Scientist: What is the starting design, and how does it sit on its target?

Colleague: The target is a bacterial RiboL-PSP-HEPN domain-containing protein: MKKRIEGLLKKVGKIDDDELNSHFLNYICVLISGHLETELEKIIDKYKKSKHCKNHECSETISSMRKIQNAKWCSIRPILMNIDDKILNEIKRSIGSFEQTIGSIDNVVKNRHKVSHGKDVTNLTKNNLAVDLSNIDSFVSQLQQVFNTL

The starting design is a 78-residue minibinder: MIYAANEEHGLFVFIKRVDGKYKVNIYDGDEDGYDEQKETSKILATFDDVLDYLMEYFKENGREEFISEFKKKLEKYR

Folding the sequences together gives this model.
């Protein structure tokens, strides 16, 4: 998914039609938010299969949590804190621009919501989406690493 | 651990067994603000105590409209 989105970002700006370019940016925004949601599901599913999820009740409860439909920070934070509070502490420590990373997550999810309701999104640019993708990829990578060391 | 949520309205409830009791964690956020996510925690003796506490929380915090939804979501864990 990351390589596909990076390839699409390289093509943005080569489109002569401003309306088509805008639709292309909207599509990229949807893909970035979907990538975040998919990677969070994979991380949580891996935790469900780990020795830290010791019984069937824990496994079933974690399965219910893995269906994050709006991967805003306010949805992610409570889940991480209730799996293991060490996760949140480690991810905050390992990401040098944590508030910017949270801002990128929320920006992409908020703009995806506007796109899905047919609203105009005035802050979608190639450069902003590239920054958001980079911050979200770093977040997912660091979160995967933190979960692997539990 | 027991989980019930209304993600659209920023309501997240986690219920965990701790030393023979129940710990309930409530995260109550506005859809527009992460700085506004209120976090409340309580340890209660029984699951029925947890349900009573949650319903009172919803009444006292202007969340009455979600009482029926959360009762339904949590009934299977009784």
């Amino acid at each position: 998914m990351k390589k596909r989105i990076e390839g699409l970002l390289k093509k943005v700006g080569k489109i002569d039609d401003d309306e088509l370019n805008s639709h292309f940016l909207n599509y990229i925004c949807v893909l970035i938010s979907g990538h975040l949601e998919t990677e969070l599901e994979k991380i949580i599913d891996k935790y469900k299969k780990s020795k830290h999820c010791k019984n069937h009740e824990c496994s079933e409860t974690i399965s219910s949590m893995r269906k994050i439909q709006n991967a805003k920070w306010c949805s992610i934070r409570p889940i991480l804190m209730n799996i293991d509070d060490k996760i949140l502490n480690e991810i905050k420590r390992s990401i040098g621009s944590f508030e910017q990373t949270i801002g990128s997550i929320d920006n992409v999810v908020k703009n995806r919501h506007k796109v899905s309701h047919g609203k105009d999104v005035t802050n979608l640019t190639k450069n902003n989406l590239a920054v958001d993708l980079s911050n979200i990829d770093s977040f997912v990578s660091q979160l995967q690493q933190v979960f692997n060391t539990l | 651990m027991i989980y019930a949520a209304n993600e659209e309205h920023g309501l997240f409830v986690f219920i965990k067994r701790v030393d023979g009791k129940y710990k309930v964690n409530i995260y109550d956020g506005d859809e527009d603000g992460y700085d506004e996510q209120k976090e409340t925690s309580k340890i209660l003796a029984t699951f029925d105590d947890v349900l009573d506490y949650l319903m009172e929380y919803f009444k006292e915090n202007g969340r009455e409209e979600f009482i029926s939804e959360f009762k339904k979501k949590l009934e299977k864990y009784r």

Its strands lay Y3, F12, F14 and Y27 against a helical surface around the target's M65, P78 and N82. Its loops reach the target's Q69, K72 and C74, and its E39 forms a salt bridge with target R77. All structures and outcomes here are computational predictions, not experimental measurements. Each variant is compared with the template, the best design so far.

Scientist: Binder F12 rests against the target's C74, S75 and P78. What does F12N do?

Colleague: It ranks lower. Of those three, asparagine touches only P78. Lost nonpolar coverage may contribute, though contacts also change elsewhere.

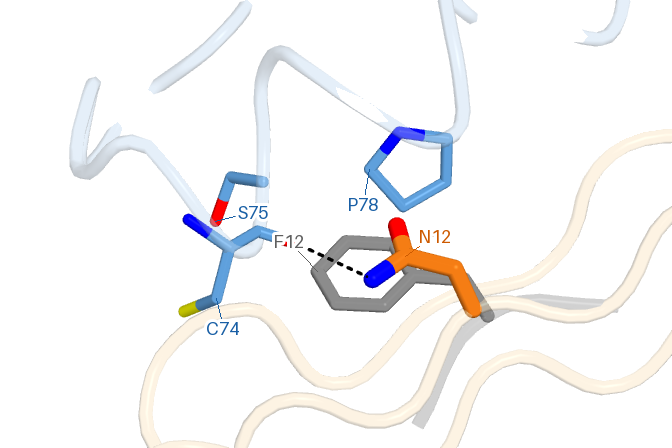
F12N beside target C74, S75 and P78, with the old side chain gray, the new one orange and target residues blue. These views use one predicted model apiece and draw its polar contacts as dashes; only those that persist from model to model count as bonds in the text.

Scientist: And F12L, at the same spot?

Colleague: Predicted affinity is about unchanged. Leucine keeps target S75 and P78, so the aromatic ring seems dispensable. The template stays.

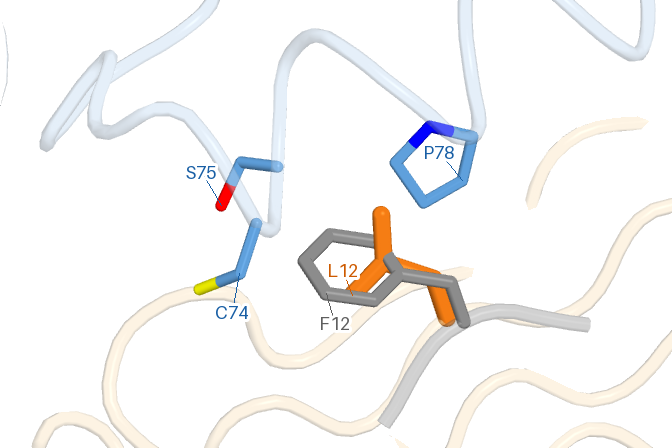
F12L with target C74, S75 and P78.

Scientist: Binder Q37 hydrogen-bonds to target R77 and the C74 backbone, and touches C74 and P78. How does Q37Y fare?

Colleague: It underperforms badly in silico. Tyrosine preserves the packing but makes neither hydrogen bond, suggesting that glutamine's amide is what suits this spot.

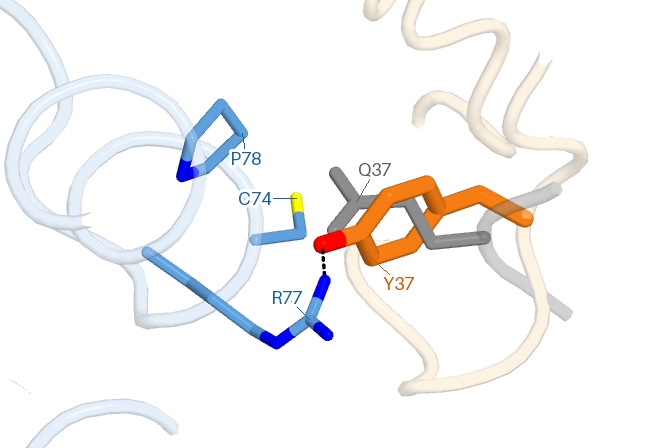
Q37Y with target C74, R77 and P78.

Scientist: What about Y3E/E7D? Binder Y3 lies against target S64 and M65, while E7 hydrogen-bonds to the backbone of target Q69 and N70.

Colleague: That is far inferior by the score. The pose shifts, both new acids form salt bridges with target R66, and binder F14 leaves target M65. The new charge pairs apparently cannot replace the original contacts.

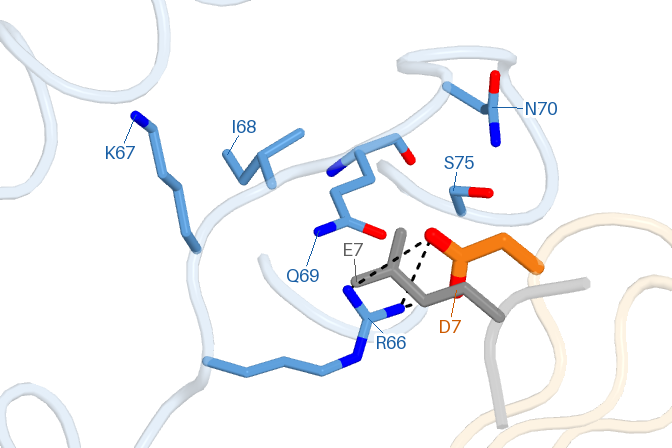
E7D with target R66, Q69, N70 and their neighbors.

Scientist: Take G10N/Y34W. Binder G10 has no steady partner, and Y34 touches target K72 and W73.

Colleague: This variant outperforms the start in silico and becomes the template. Tryptophan keeps target K72 and trades W73 for D106, V109 and K110, while N10 only grazes target C74. The broad indole plausibly helps by covering valine and the lysines' carbon chains, but neither substitution is tested alone.

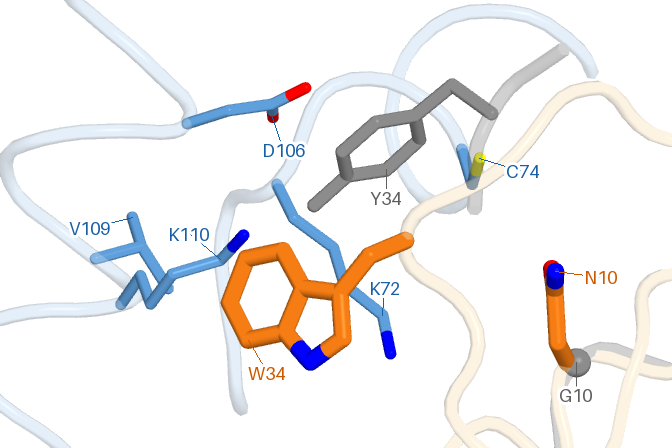
Y34W and G10N with target K72, C74, D106, V109 and K110, the old binder overlaid on the new pose.

Scientist: In this template, E7 bonds to the target's Q69 backbone and E39 pairs with target R77. What happens with E7A/E39G?

Colleague: It ranks far lower, and the model cannot place the binder reliably. Removing two polar anchors could explain that, as could glycine loosening a strand.

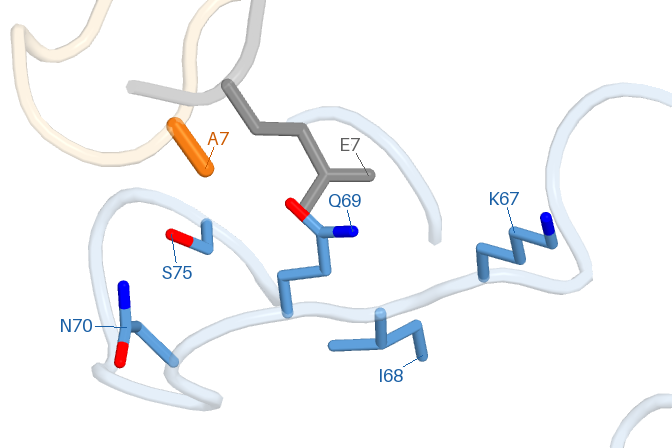
E7A with target K67, Q69, N70 and their neighbors.

Scientist: And K16Y/W34Q? Binder K16 touches target N82 and bonds to its backbone, while W34 covers the patch around target V109.

Colleague: Predicted affinity is much lower. Y16 merely brushes N82, and Q34 finds no lasting partner. Either loss could be responsible.

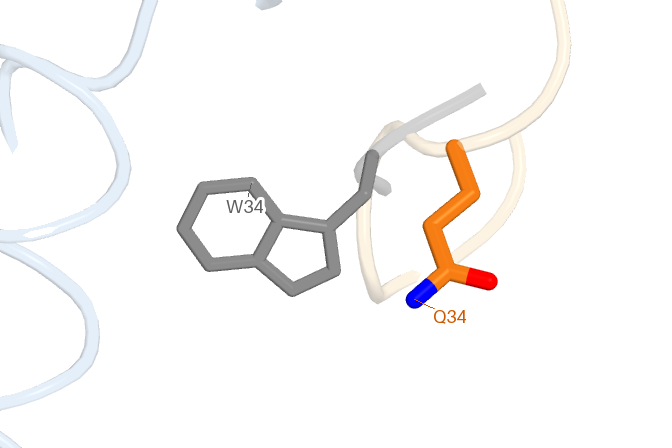
W34Q, with the old binder overlaid on the new pose and no target residue near enough to draw.

Scientist: How about Y3K/K76Y? Y3 sits on target S64 and M65, and binder K76 grazes target E60.

Colleague: By the score, it is far inferior. K3 retains only M65, and Y76 has no stable contact. A slender, charged lysine may cover this patch less well than tyrosine, though the second substitution clouds that.

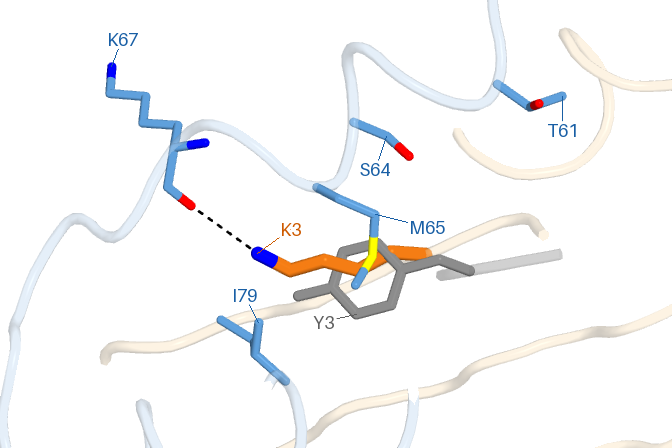
Y3K with target T61, S64, M65, K67 and I79.

Scientist: D35L/K76F changes two marginal contacts, binder D35 with target C74 and K76 with target E60. What follows?

Colleague: It underperforms in silico. L35 just skims target I102 and D106, and F76 engages nothing steadily. These faint contacts don't explain the drop.

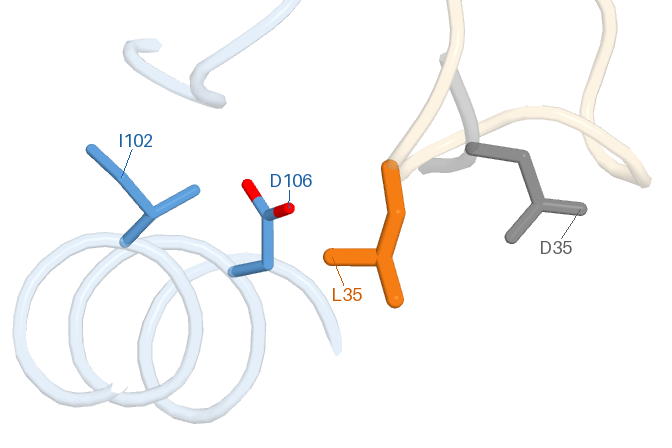
D35L with target I102 and D106, the old binder overlaid on the new pose.

Scientist: What does Y3W alone do where tyrosine meets target S64 and M65?

Colleague: It ranks lower. Yet tryptophan keeps both contacts, adds target T61 and hydrogen-bonds to S64. The contacts offer no explanation, and show that touching more need not mean ranking higher.

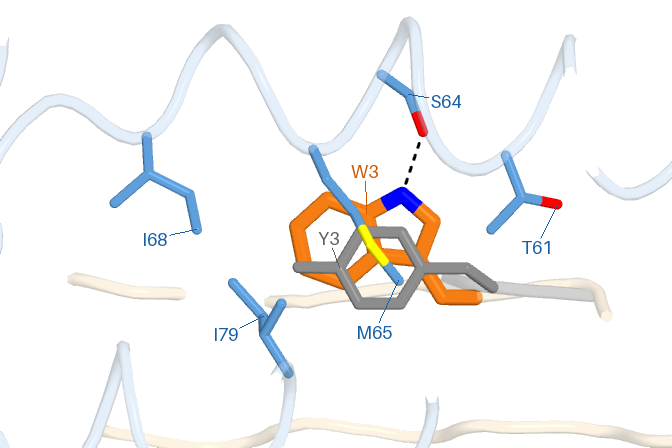
Y3W with target T61, S64, M65, I68 and I79.

Scientist: Binder F14 nestles against target P78, I79 and N82, and binder Y77 brushes target E57. What about F14M/Y77I?

Colleague: Predicted affinity is far lower, and no dependable pose emerges. Flexible methionine may fill that central patch less well than a flat ring, but Y77I could also disturb the binder's own helix.

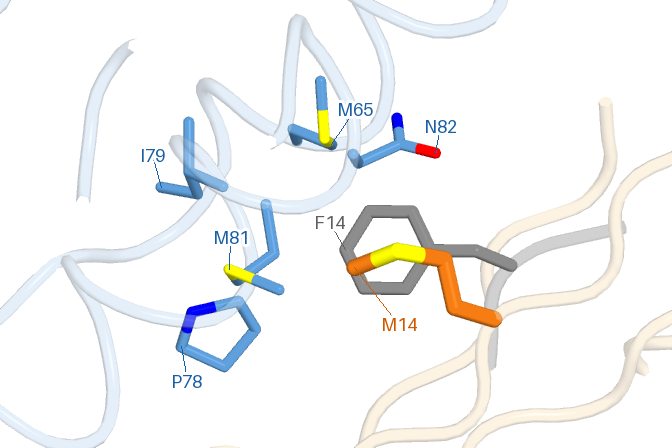
F14M with target M65, P78, I79, M81 and N82.

Scientist: And K16M/G33Y? K16 holds target N82, and the backbone of binder G33 bonds to target K72.

Colleague: The variant ranks much lower. M16 meets target E60 instead, Y33 has no steady partner, and binder W34 loses target V109. Methionine lacks lysine's hydrogen-bonding amine, which may be part of the cost.

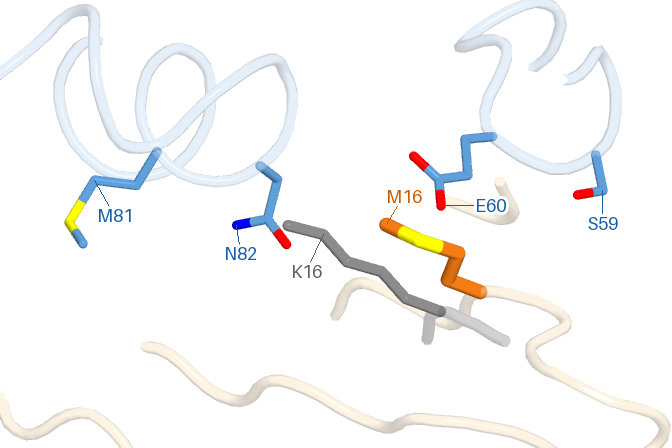
K16M with target S59, E60, M81 and N82.

Scientist: Consider E7I/D32E. E7 bonds to the target's Q69 backbone, and binder D32 only skims target K72.

Colleague: It is inferior by the score. I7 makes no lasting contact, E32 grazes target H113, and binder M1 and Y3 lose contacts. Isoleucine's side chain cannot hydrogen-bond, a possible reason.

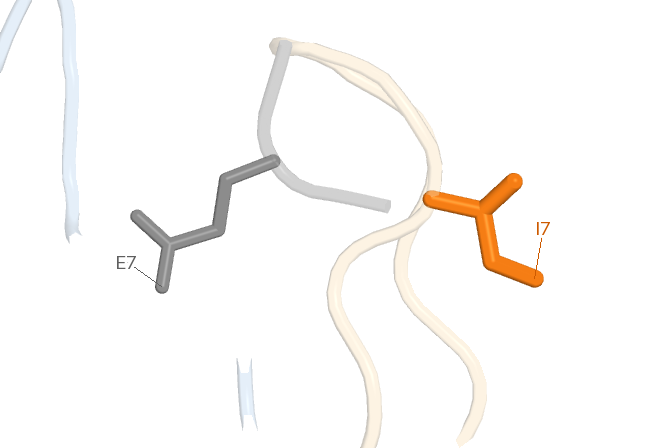
E7I, with the old binder overlaid on the new pose and no target residue within drawing range.

Scientist: What does E39L do, replacing the partner of target R77?

Colleague: It underperforms by a wide margin in silico. The salt bridge disappears and leucine settles on nothing. As the only substitution, it suggests that the arginine needs an acidic partner here.

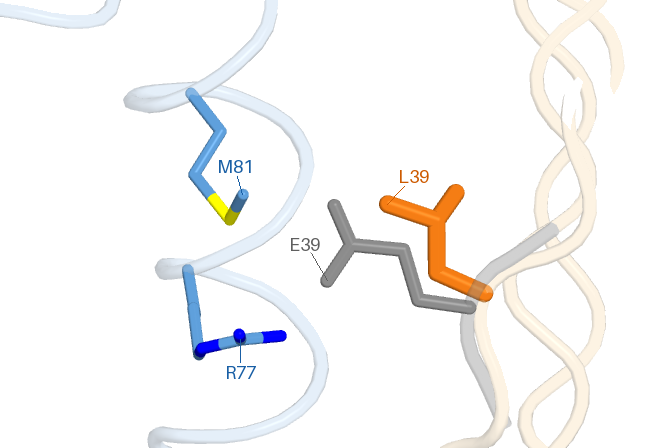
E39L with target R77 and M81.

Scientist: How does F12S/G33F fare? F12 now touches target S75 and P78, and G33 has its backbone bond to target K72.

Colleague: It ranks about level, so the template stays. S12 scarcely reaches P78 and F33 has no regular partner, but binder E7 and N10 gain hydrogen bonds to K72, perhaps compensating. So the earlier F12N result cannot be read as a strict need for a hydrophobic residue.

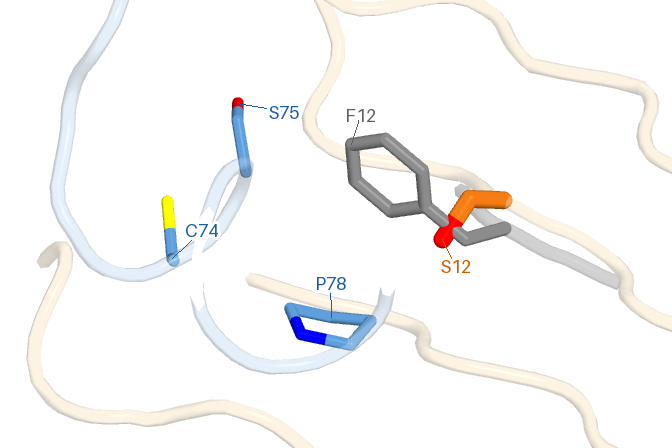
F12S with target C74, S75 and P78.

Scientist: What about E7Q, at the residue bonded to the target's Q69 backbone?

Colleague: Predicted affinity is much higher, and this becomes the template. Glutamine bonds to the backbone of both target K67 and Q69 and packs against Q69, while binder F14 regains target M65. The amide has glutamate's reach but can donate hydrogen bonds as well as accept them, which probably suits exposed backbone.

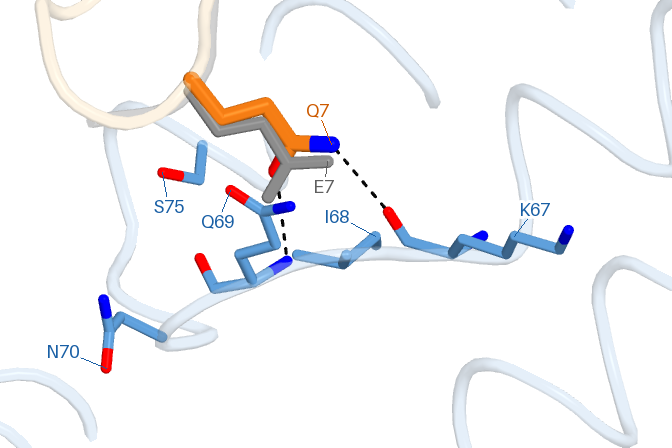
E7Q with target K67, Q69 and their neighbors.

Scientist: And Y3L/E39V, where Y3 covers target S64 and M65 and E39 pairs with target R77?

Colleague: That ranks far lower. L3 keeps only M65, and V39 has no steady contact. Binder E36 takes up a salt bridge with R77, apparently without making up for the losses.

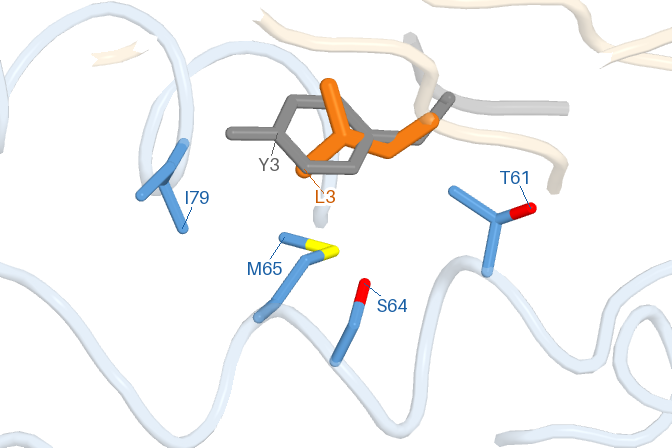
Y3L with target T61, S64, M65 and I79.

Scientist: Which design is best overall?

Colleague: The one carrying E7Q/G10N/Y34W, which far outperforms the start in silico and has a confidently predicted interface: MIYAANQEHNLFVFIKRVDGKYKVNIYDGDEDGWDEQKETSKILATFDDVLDYLMEYFKENGREEFISEFKKKLEKYR

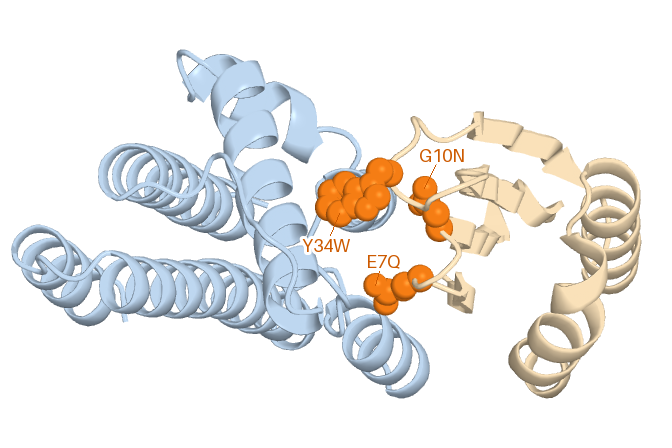
The final complex, with the target pale blue, the binder pale orange and side chains that differ from the start as orange spheres.

Scientist: So what does this target want from a binder?

Colleague: The predictions favor polar anchors around an aromatic center. Single substitutions give the clearest support: Q7 for the target's K67 and Q69 backbone, Q37 for its C74 backbone, an acid at 39 for its R77, and tyrosine over tryptophan at 3, against its S64 and M65.

Paired substitutions more tentatively support F14 on target M65, P78 and I79, K16 at target N82, and W34, carried with N10, on the patch around target V109. Binder position 12 is more forgiving, accepting leucine, though asparagine ranks lower. The predictions argue against swapping the polar anchors for nonpolar side chains, and show no benefit from the hydrophobic substitutions at peripheral binder positions 33, 35 and 76.